Student: The target is a DUF7878 domain-containing protein from Streptomyces.

Target sequence: MRWNYMNFSVADLRGDTLADYLVNVEADFEIVEAGNEVYAEPAFPVAELARELSRWISVSEREPTDFCFASLSFEDPGAVRILRGAEGWLVGSALTPGELSSPQQWQELTEGIIEFIGHVRRDLEQVGIDTAFVLGDG

Starting minibinder: MSEPPRGRIKITSVEVVDDGEDDPDRRIFRVRFGPDYSDSPNLTDDDYEIEFPGGKDDVKATRLDADGEPLEPVDLTDDEADIVYRLVKYALA

The two are predicted to dock like this:
Amino acid sequence: MRWNYMNFSVADLRGDTLADYLVNVEADFEIVEAGNEVYAEPAFPVAELARELSRWISVSEREPTDFCFASLSFEDPGAVRILRGAEGWLVGSALTPGELSSPQQWQELTEGIIEFIGHVRRDLEQVGIDTAFVLGDG
Amino acid sequence: MSEPPRGRIKITSVEVVDDGEDDPDRRIFRVRFGPDYSDSPNLTDDDYEIEFPGGKDDVKATRLDADGEPLEPVDLTDDEADIVYRLVKYALA
């Protein structure tokens, strides 16, 4: 499973509060499993997602929980969901509720997510943004 | 942009006008929304002044004109108030 994006943009970024970064760091985002699109959204808040996924991985190592993306850029939560199933983790979106991934093992799932978070971190660094502040390392 | 947003919200800026240093129950923010939202009945492509005089459940929103002057109060839905509350918490982070 690949968590990917292109067209990383801070073109709309005007302020320097955490809220400004979470809502105005955007890219054309996609989640793909074996060539099949699980979810895709243009101008997606990739920094916000990376922040929330990083927190979720840390918590879920102690106590496995579902992930439901509560975003400042969406009225309802769950644009990205990760659901604990009997045979593994299911990735999908509340915006396309019938489109769930096959069961993913925790290690493979988190490796793909960590790669995505690393991609966002590198792009933030390239534009001079404090990654510890935005992604929650501090 | 002919398709309606799927519950998408475009927030273009958040400014802290008063961080509540003198009165922690009186925090004032200016929030600007973009043109891309049709699902939000009250948070449109305008500027708003946001206050929390009684905390989370007492959000007060005022639509602003192009000069930043008050135009009218806005009665936010519960979902809109929750979004704004989460937004301003990150503005103070």

Every structure and outcome here is a prediction, and none is measured.

The first trial is D79K. The binder's Asp79, in its helix, sits near the target's similarly charged Asp76. Is this replacement expected to improve, impair or maintain binding?

Tutor: It is predicted to improve binding. Lys79 forms a salt bridge with the target's Asp76 and lies against Glu75, so the gain plausibly comes from turning repulsion into attraction. D79K is carried forward.

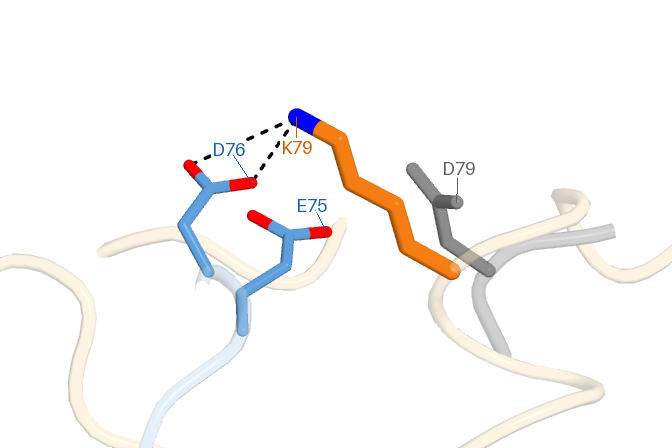
D79K beside the target's Glu75 and Asp76, with the old side chain gray, the new one orange and target residues blue. Only one of the repeated predictions is pictured each time, with dashes for its possible hydrogen bonds; the text follows the consensus of the predictions, so the two can differ.

Student: The binder's Leu87, also in the helix, rests on the target's Leu72. Is the L87R variant predicted to bind more strongly than the best design so far?

Tutor: No, it is predicted to bind far more weakly, and no reliable bound arrangement emerges. A charged side chain probably suits this hydrophobic contact poorly, so Leu87 stays.

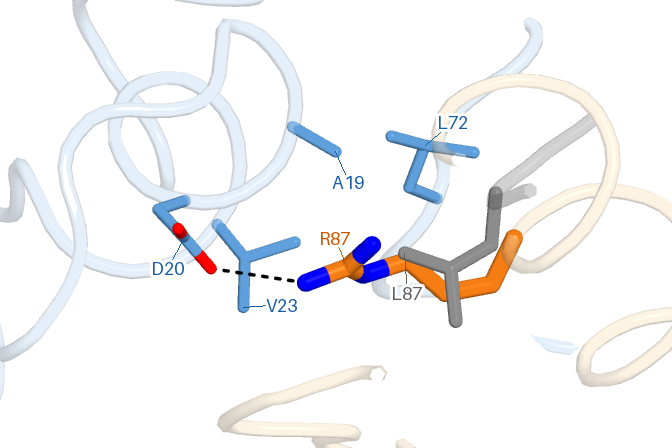
L87R with the target's Ala19, Asp20, Val23 and Leu72.

Student: The binder's loop residue Ile9 shares a backbone hydrogen bond with the target's Ser73 and nestles against Ser73 and Glu75. Does I9N hurt predicted binding?

Tutor: Yes, it is predicted to hurt badly. Asn9 keeps the backbone bond but loses contact with the target's Glu75. This suggests that nonpolar packing matters alongside the backbone pairing.

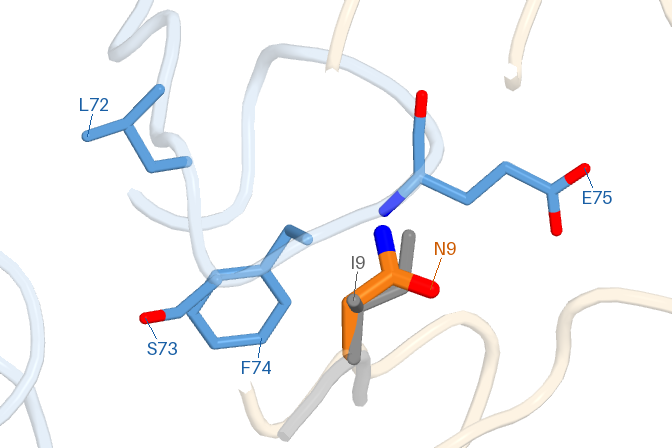
I9N with target residues Leu72 through Glu75.

Student: True or false: I9V, replacing that same isoleucine, is expected to bind less tightly than the best design so far.

Tutor: False; predicted binding is roughly equal. Val9 keeps the backbone bond and touches the target's Ser73, Phe74 and Glu75. A smaller branched hydrophobic residue seems sufficient, but without a clear gain, Ile9 stays.

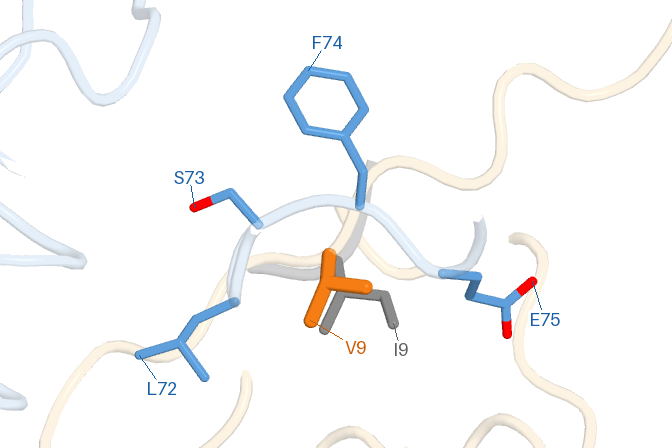
I9V with target residues Leu72 through Glu75.

Student: The binder's Met1 has no lasting target contact, and Thr12, in the first strand, grazes the target's Asn24. Is M1L+T12E expected to increase affinity?

Tutor: No, little change is expected, and the pair is not kept. Leu1 brushes the target's Pro42, and Glu12 makes a backbone hydrogen bond to the target's Asn24. That bond needs no particular side chain, which may explain the indifference.

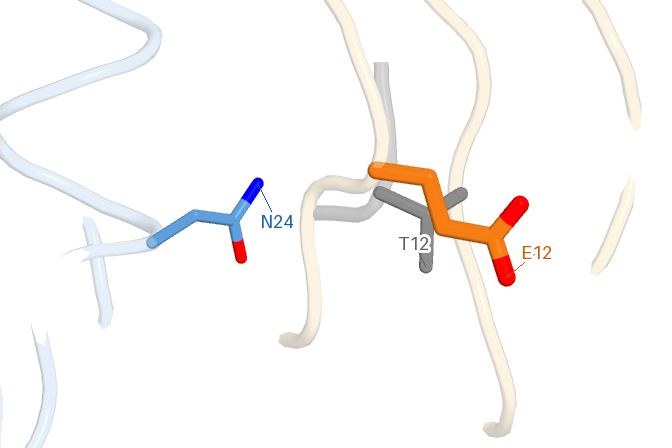
T12E with the target's Asn24.

Student: The binder's loop residue Arg8 forms a salt bridge with the target's Glu26, bonds to its backbone at Ala43 and Ser73, and leans on Phe74. The binder's Glu80, in the helix, lies near the target's Glu75. Could you tell me whether R8K+E80R is likely to hurt the interaction?

Tutor: The modelled interaction stays about the same. Lys8 pairs with the target's Glu41 instead, bonds to its backbone at Pro42 and Ala43, and still meets Phe74. Arg80 gains a salt bridge with the target's Glu75. The effects may be small or may cancel, and neither replacement is kept.

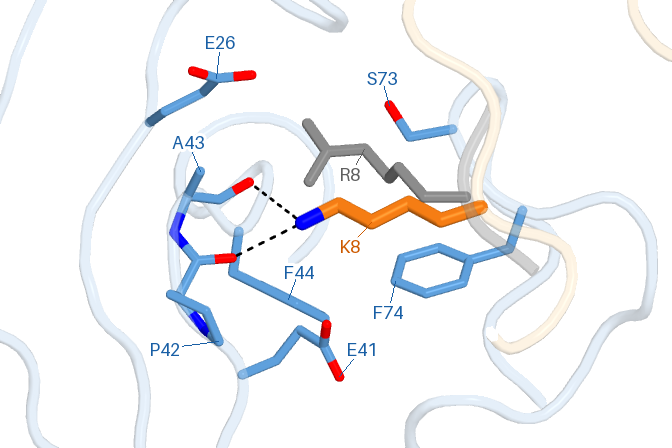
R8K with the target's Glu26, Glu41, Pro42, Ala43, Ser73 and Phe74.

Student: Near the end of the binder's helix, Ala91 lightly touches the target's Thr17 and Ala19. Is A91V predicted to improve, impair or maintain binding?

Tutor: It is expected to impair binding. Val91 holds no consistent target contact, and the binder's Arg86 loses its hydrogen bond to the target's Ala70 backbone. The bulkier, branched residue may shift how the helix sits.

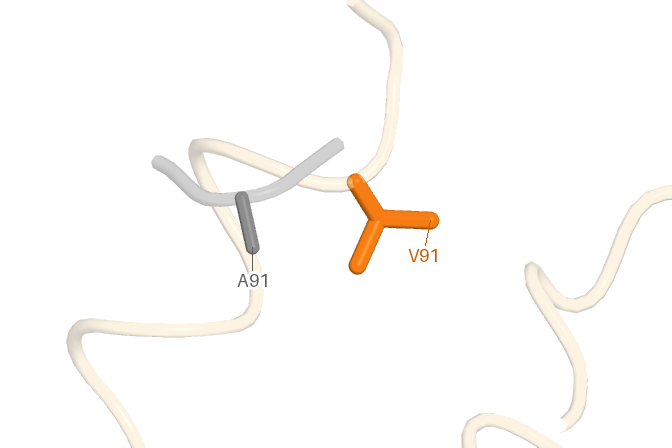
A91V, with the old binder laid onto the new pose and no target residue close enough to draw.

Student: In the binder's loops, Pro5 rests on the target's Glu41 and Phe74, and Pro41 skims its Glu75. The binder's Thr12 and Ala91 have the light contacts already described. Is P5V+T12D+P41D+A91F predicted to bind more strongly?

Tutor: No, predicted binding is far weaker, with no dependable model of the complex. Phe91 could crowd the helix end, and Asp41 could repel the target's Glu75, but the trial cannot single out a cause.

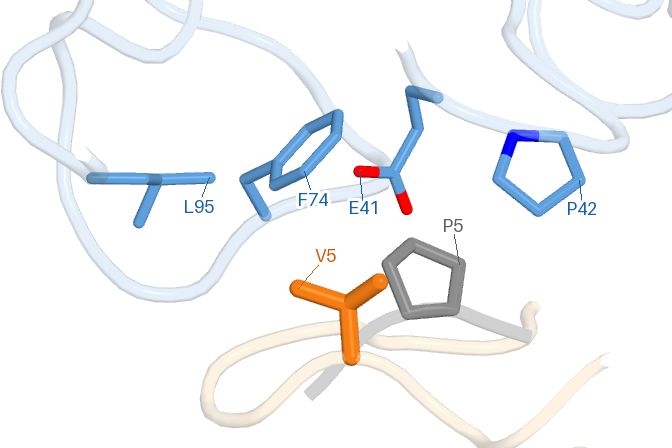
P5V with the target's Glu41, Pro42, Phe74 and Leu95.

Student: In the binder's helix, Ile83 contacts the target's Glu75, while Arg86 bonds to the target's Ala70 backbone and lies along Leu72. Does I83M+R86H hurt modelled binding?

Tutor: Yes, a loss is predicted. Met83 has no settled target contact, and His86 only just reaches the target's Leu72, without the hydrogen bond. Histidine may be too short for arginine's job, though either replacement could be responsible.

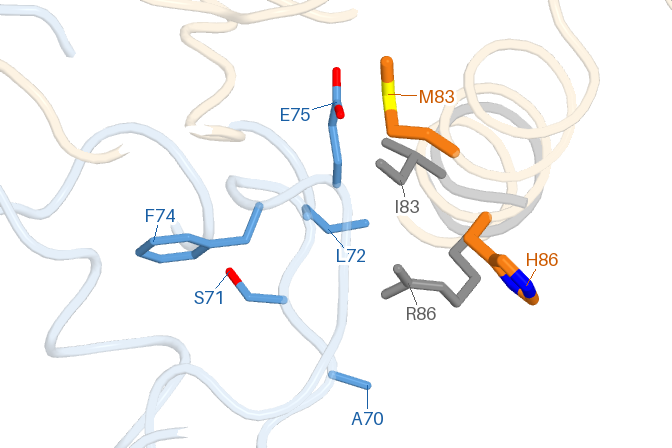
I83M+R86H with the target's Ala70, Ser71, Leu72, Phe74 and Glu75.

Student: The binder's loop residue Lys10 forms salt bridges with the target's Asp12 and Glu26 and a hydrogen bond with Asn24. The binder's Pro41 and Glu80 lie near the target's Glu75, and Ala91 near the target's Thr17 and Ala19. Is K10R+P41K+E80D+A91R expected to increase affinity?

Tutor: No, a large decrease is expected, and the binder cannot be placed with confidence. Arg10 may fit lysine's polar site poorly, or Arg91 may be too large, but these effects cannot be separated.

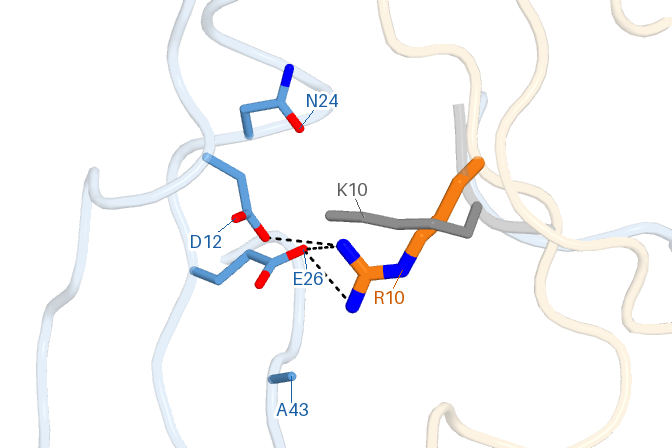
K10R with the target's Asp12, Asn24, Glu26 and Ala43.

Student: The binder's loop residue Ile11 touches the target's Val23 and Leu72. As before, Pro5 meets the target's Glu41 and Phe74, Ile83 its Glu75, and Leu87 its Leu72. Is P5V+I11V+I83L+L87F likely to hurt the interaction?

Tutor: Yes, it is predicted to hurt a great deal. Val5 retains only the target's Glu41 and Val11 only its Val23. Leu83 and Phe87 both meet the target's Leu72, while the binder's Arg86 loses hold of that residue and Ala70. Perhaps the combined changes of shape disturb the fit around Leu72, even though all are hydrophobic.

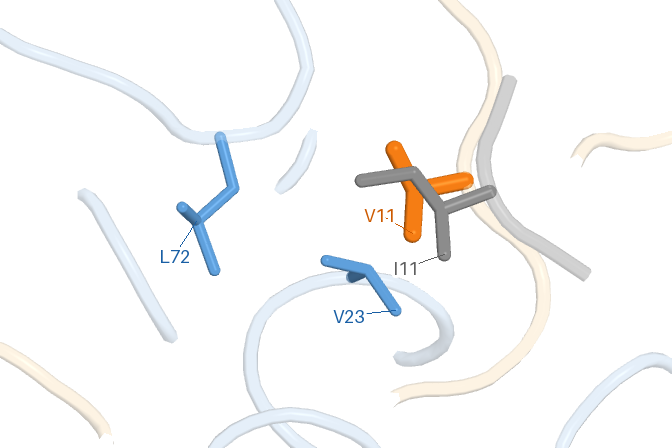
I11V with the target's Val23 and Leu72.

Student: The binder's Lys79 pairs with the target's Asp76 and touches Glu75, which is also near the binder's Glu80. Is K79R+E80Y predicted to improve, impair or maintain binding?

Tutor: It is expected to maintain binding. Arg79 preserves the salt bridge, and Tyr80 settles against the target's Glu75. Either positive residue seems workable at binder position 79. The best design so far still carries only D79K.

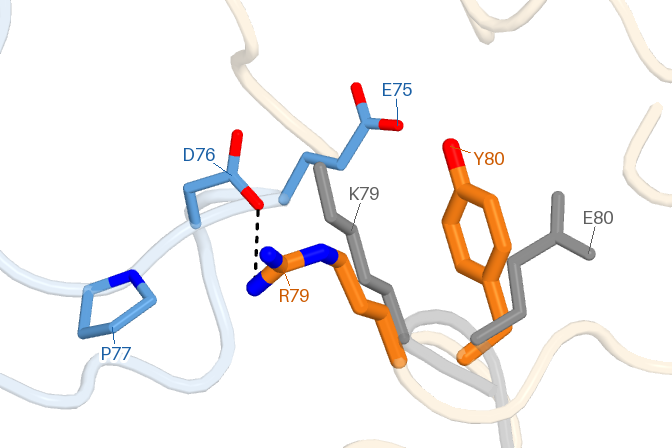
K79R+E80Y with the target's Glu75, Asp76 and Pro77.

Student: In the binder's loops, Met1 and Glu3 make no persistent target contact, while Ser40 grazes the target's Glu75, where the binder's Ile83 also rests. Is M1Q+E3P+S40G+I83V predicted to bind more strongly?

Tutor: No, its computed binding is weaker. Gln1, Pro3 and Gly40 have no stable contacts with the target, and Val83 meets its Leu72 instead of Glu75. A smaller residue at 83 or a looser loop at 40 might contribute, but the contacts leave the cause open.

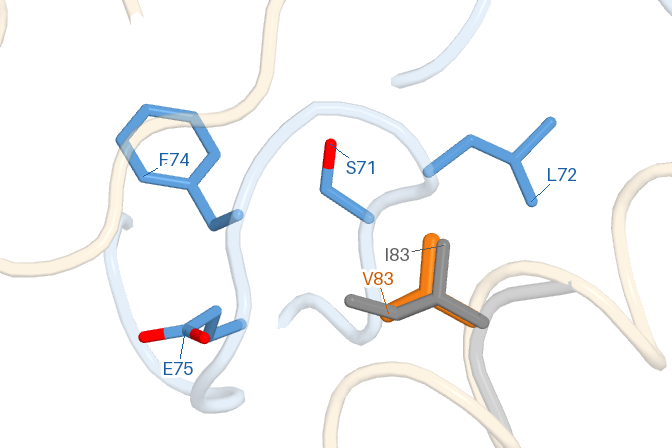
I83V with the target's Ser71, Leu72, Phe74 and Glu75.

Student: Tyr90, in the binder's helix, spreads over the target's Leu18, Ala19, Leu22 and Leu72 and shares a backbone hydrogen bond with Ala19. The binder's Pro5, Ile11 and Thr12 have their earlier contacts. True or false: P5S+I11V+T12E+Y90A is expected to bind less tightly than the best design so far.

Tutor: False; it is predicted to bind more tightly, and all four replacements are carried forward. Ser5 hydrogen-bonds to the target's Glu41 through both backbone and side chain. Val11 touches the target's Val23, and both Val11 and Glu12 make backbone bonds to its Asn24. Ala90 touches only the target's Ala19, while the binder's Val14 gains contacts with the target's Thr17 and Ala19. Removing the large ring may let the strand settle closer, or serine's bonds may drive the gain; no replacement earns the credit alone.

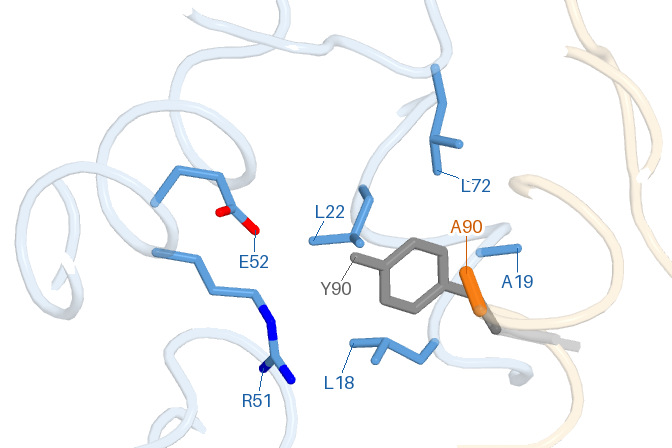
Y90A with the target's Leu18, Ala19, Leu22 and Leu72.

Student: Val14, in the binder's first strand, now makes backbone bonds to the target's Thr17 and Asp20 and sits against Ala19. Is V14S expected to increase affinity?

Tutor: No, a large decrease is expected. Ser14 hydrogen-bonds to the target's Asp20 but loses Thr17 and Ala19. A polar bond apparently cannot make up for valine's nonpolar fit, and serine may also support the strand less well.

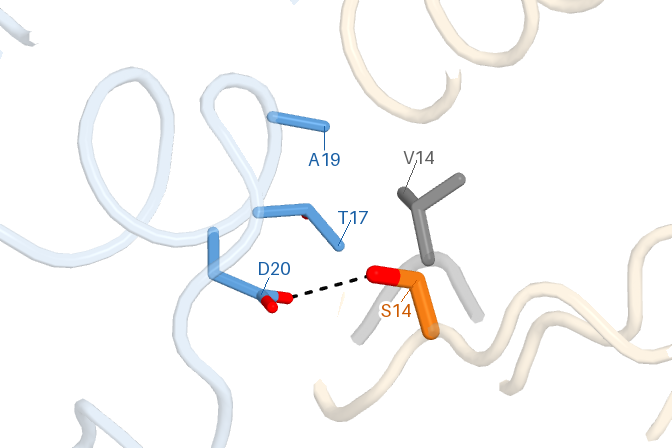
V14S with the target's Thr17, Ala19 and Asp20.

Student: S5M+V14K replaces that same valine and the binder's Ser5, which bonds to the target's Glu41. Could you tell me whether it is likely to hurt the interaction?

Tutor: Yes, it is predicted to hurt severely, leaving no trustworthy bound structure. Methionine lacks serine's hydroxyl, and lysine puts a charge at a nonpolar contact. Given V14S, losing valine is a plausible cause, although S5M may contribute.

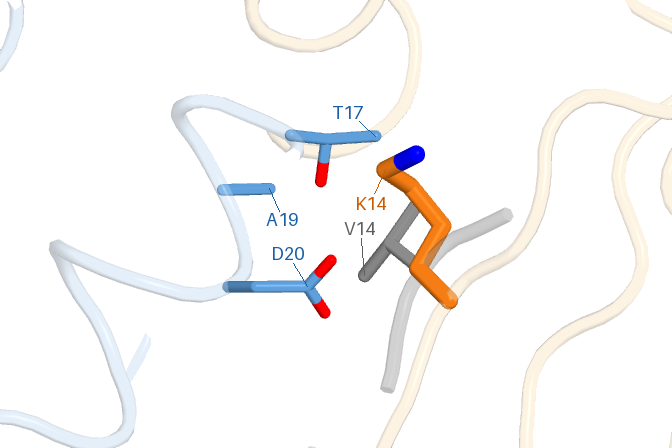
V14K, with the variant laid onto the earlier design's pose beside the target's Thr17, Ala19 and Asp20.

Student: The binder's loop residue Tyr37 has no sustained target contact, and Ile83 still rests on the target's Glu75. Is Y37R+I83L expected to improve, impair or maintain binding?

Tutor: It is predicted to improve binding, and both replacements are kept. Leu83 lies against the target's Leu72, while Arg37 has no regular partner on the target. Leucine may fit that hydrophobic spot well, and arginine may complement the acidic target from a distance. Neither is isolated, and reaching Leu72 is no guarantee, since Leu83 and Val83 also do so in earlier combinations that fare worse.

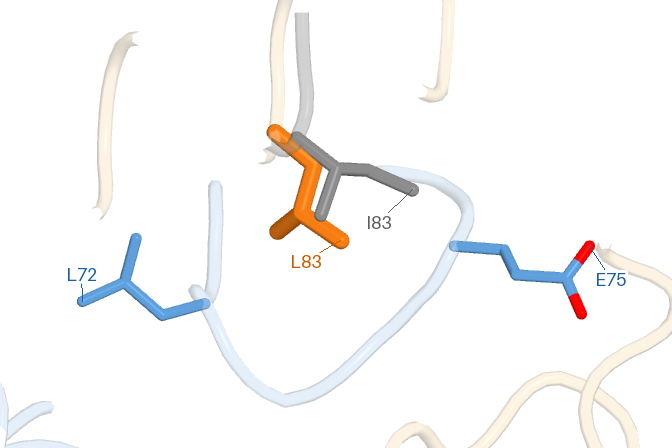
I83L with the target's Leu72 and Glu75.

Student: The binder's Ile9 now touches the target's Ser73, Phe74 and Glu75 and keeps its backbone bond to Ser73. Is the I9S variant predicted to bind more strongly?

Tutor: No, it is predicted to bind far more weakly. Ser9 retains the backbone bond but none of the packing. As with asparagine, a polar side chain seems unable to do what isoleucine or valine does here.

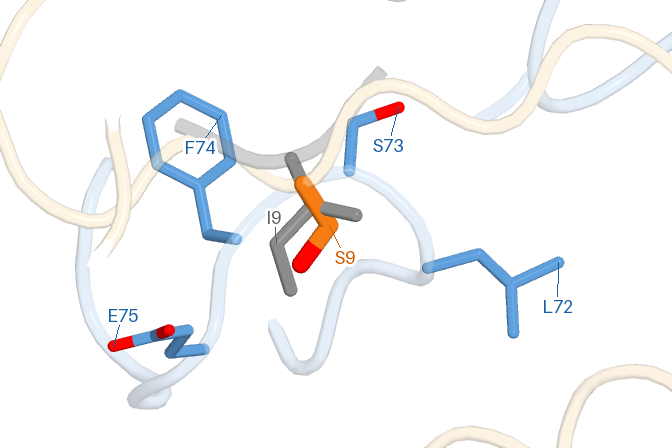
I9S with target residues Leu72 through Glu75.

Student: Which design is best overall?

Tutor: It carries P5S+I11V+T12E+Y37R+D79K+I83L+Y90A. It is predicted to bind far better than the starting design, with a confidently modelled interface.

Final sequence: MSEPSRGRIKVESVEVVDDGEDDPDRRIFRVRFGPDRSDSPNLTDDDYEIEFPGGKDDVKATRLDADGEPLEPVDLTDKEADLVYRLVKAALA

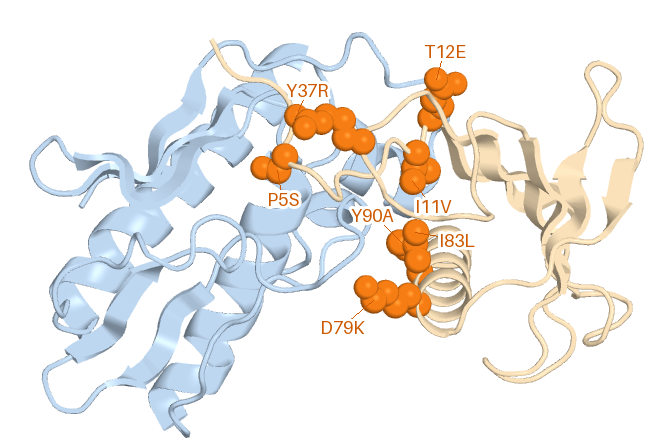
The whole final complex, with the target pale blue, the binder pale orange and side chains that differ from the start as orange spheres.

Student: What does this target want from a binder?

Tutor: The predictions favor an extended binder segment held by backbone hydrogen bonds: Gly7 to the target's Glu75, Ile9 to its Ser73, Glu12 to its Asn24, and Val14 to its Thr17 and Asp20. Branched hydrophobic side chains appear crucial along it, with isoleucine or valine at 9 and valine at 14.

They also favor positive charges facing the target's acids: lysine or arginine at binder position 8 near Glu26 or Glu41, lysine at 10 near Asp12 and Glu26, and lysine or arginine at 79 near Asp76. D79K is the only gain traced to a single replacement. In the binder's helix, Leu83, Arg86 and Leu87 gather around the target's Leu72. Support for the binder's Ser5, Val11, Arg37, Leu83 and Ala90 comes only from combinations.

The predictions argue against polar residues at binder positions 9 and 14, arginine at 87, and probably anything larger than alanine at 91.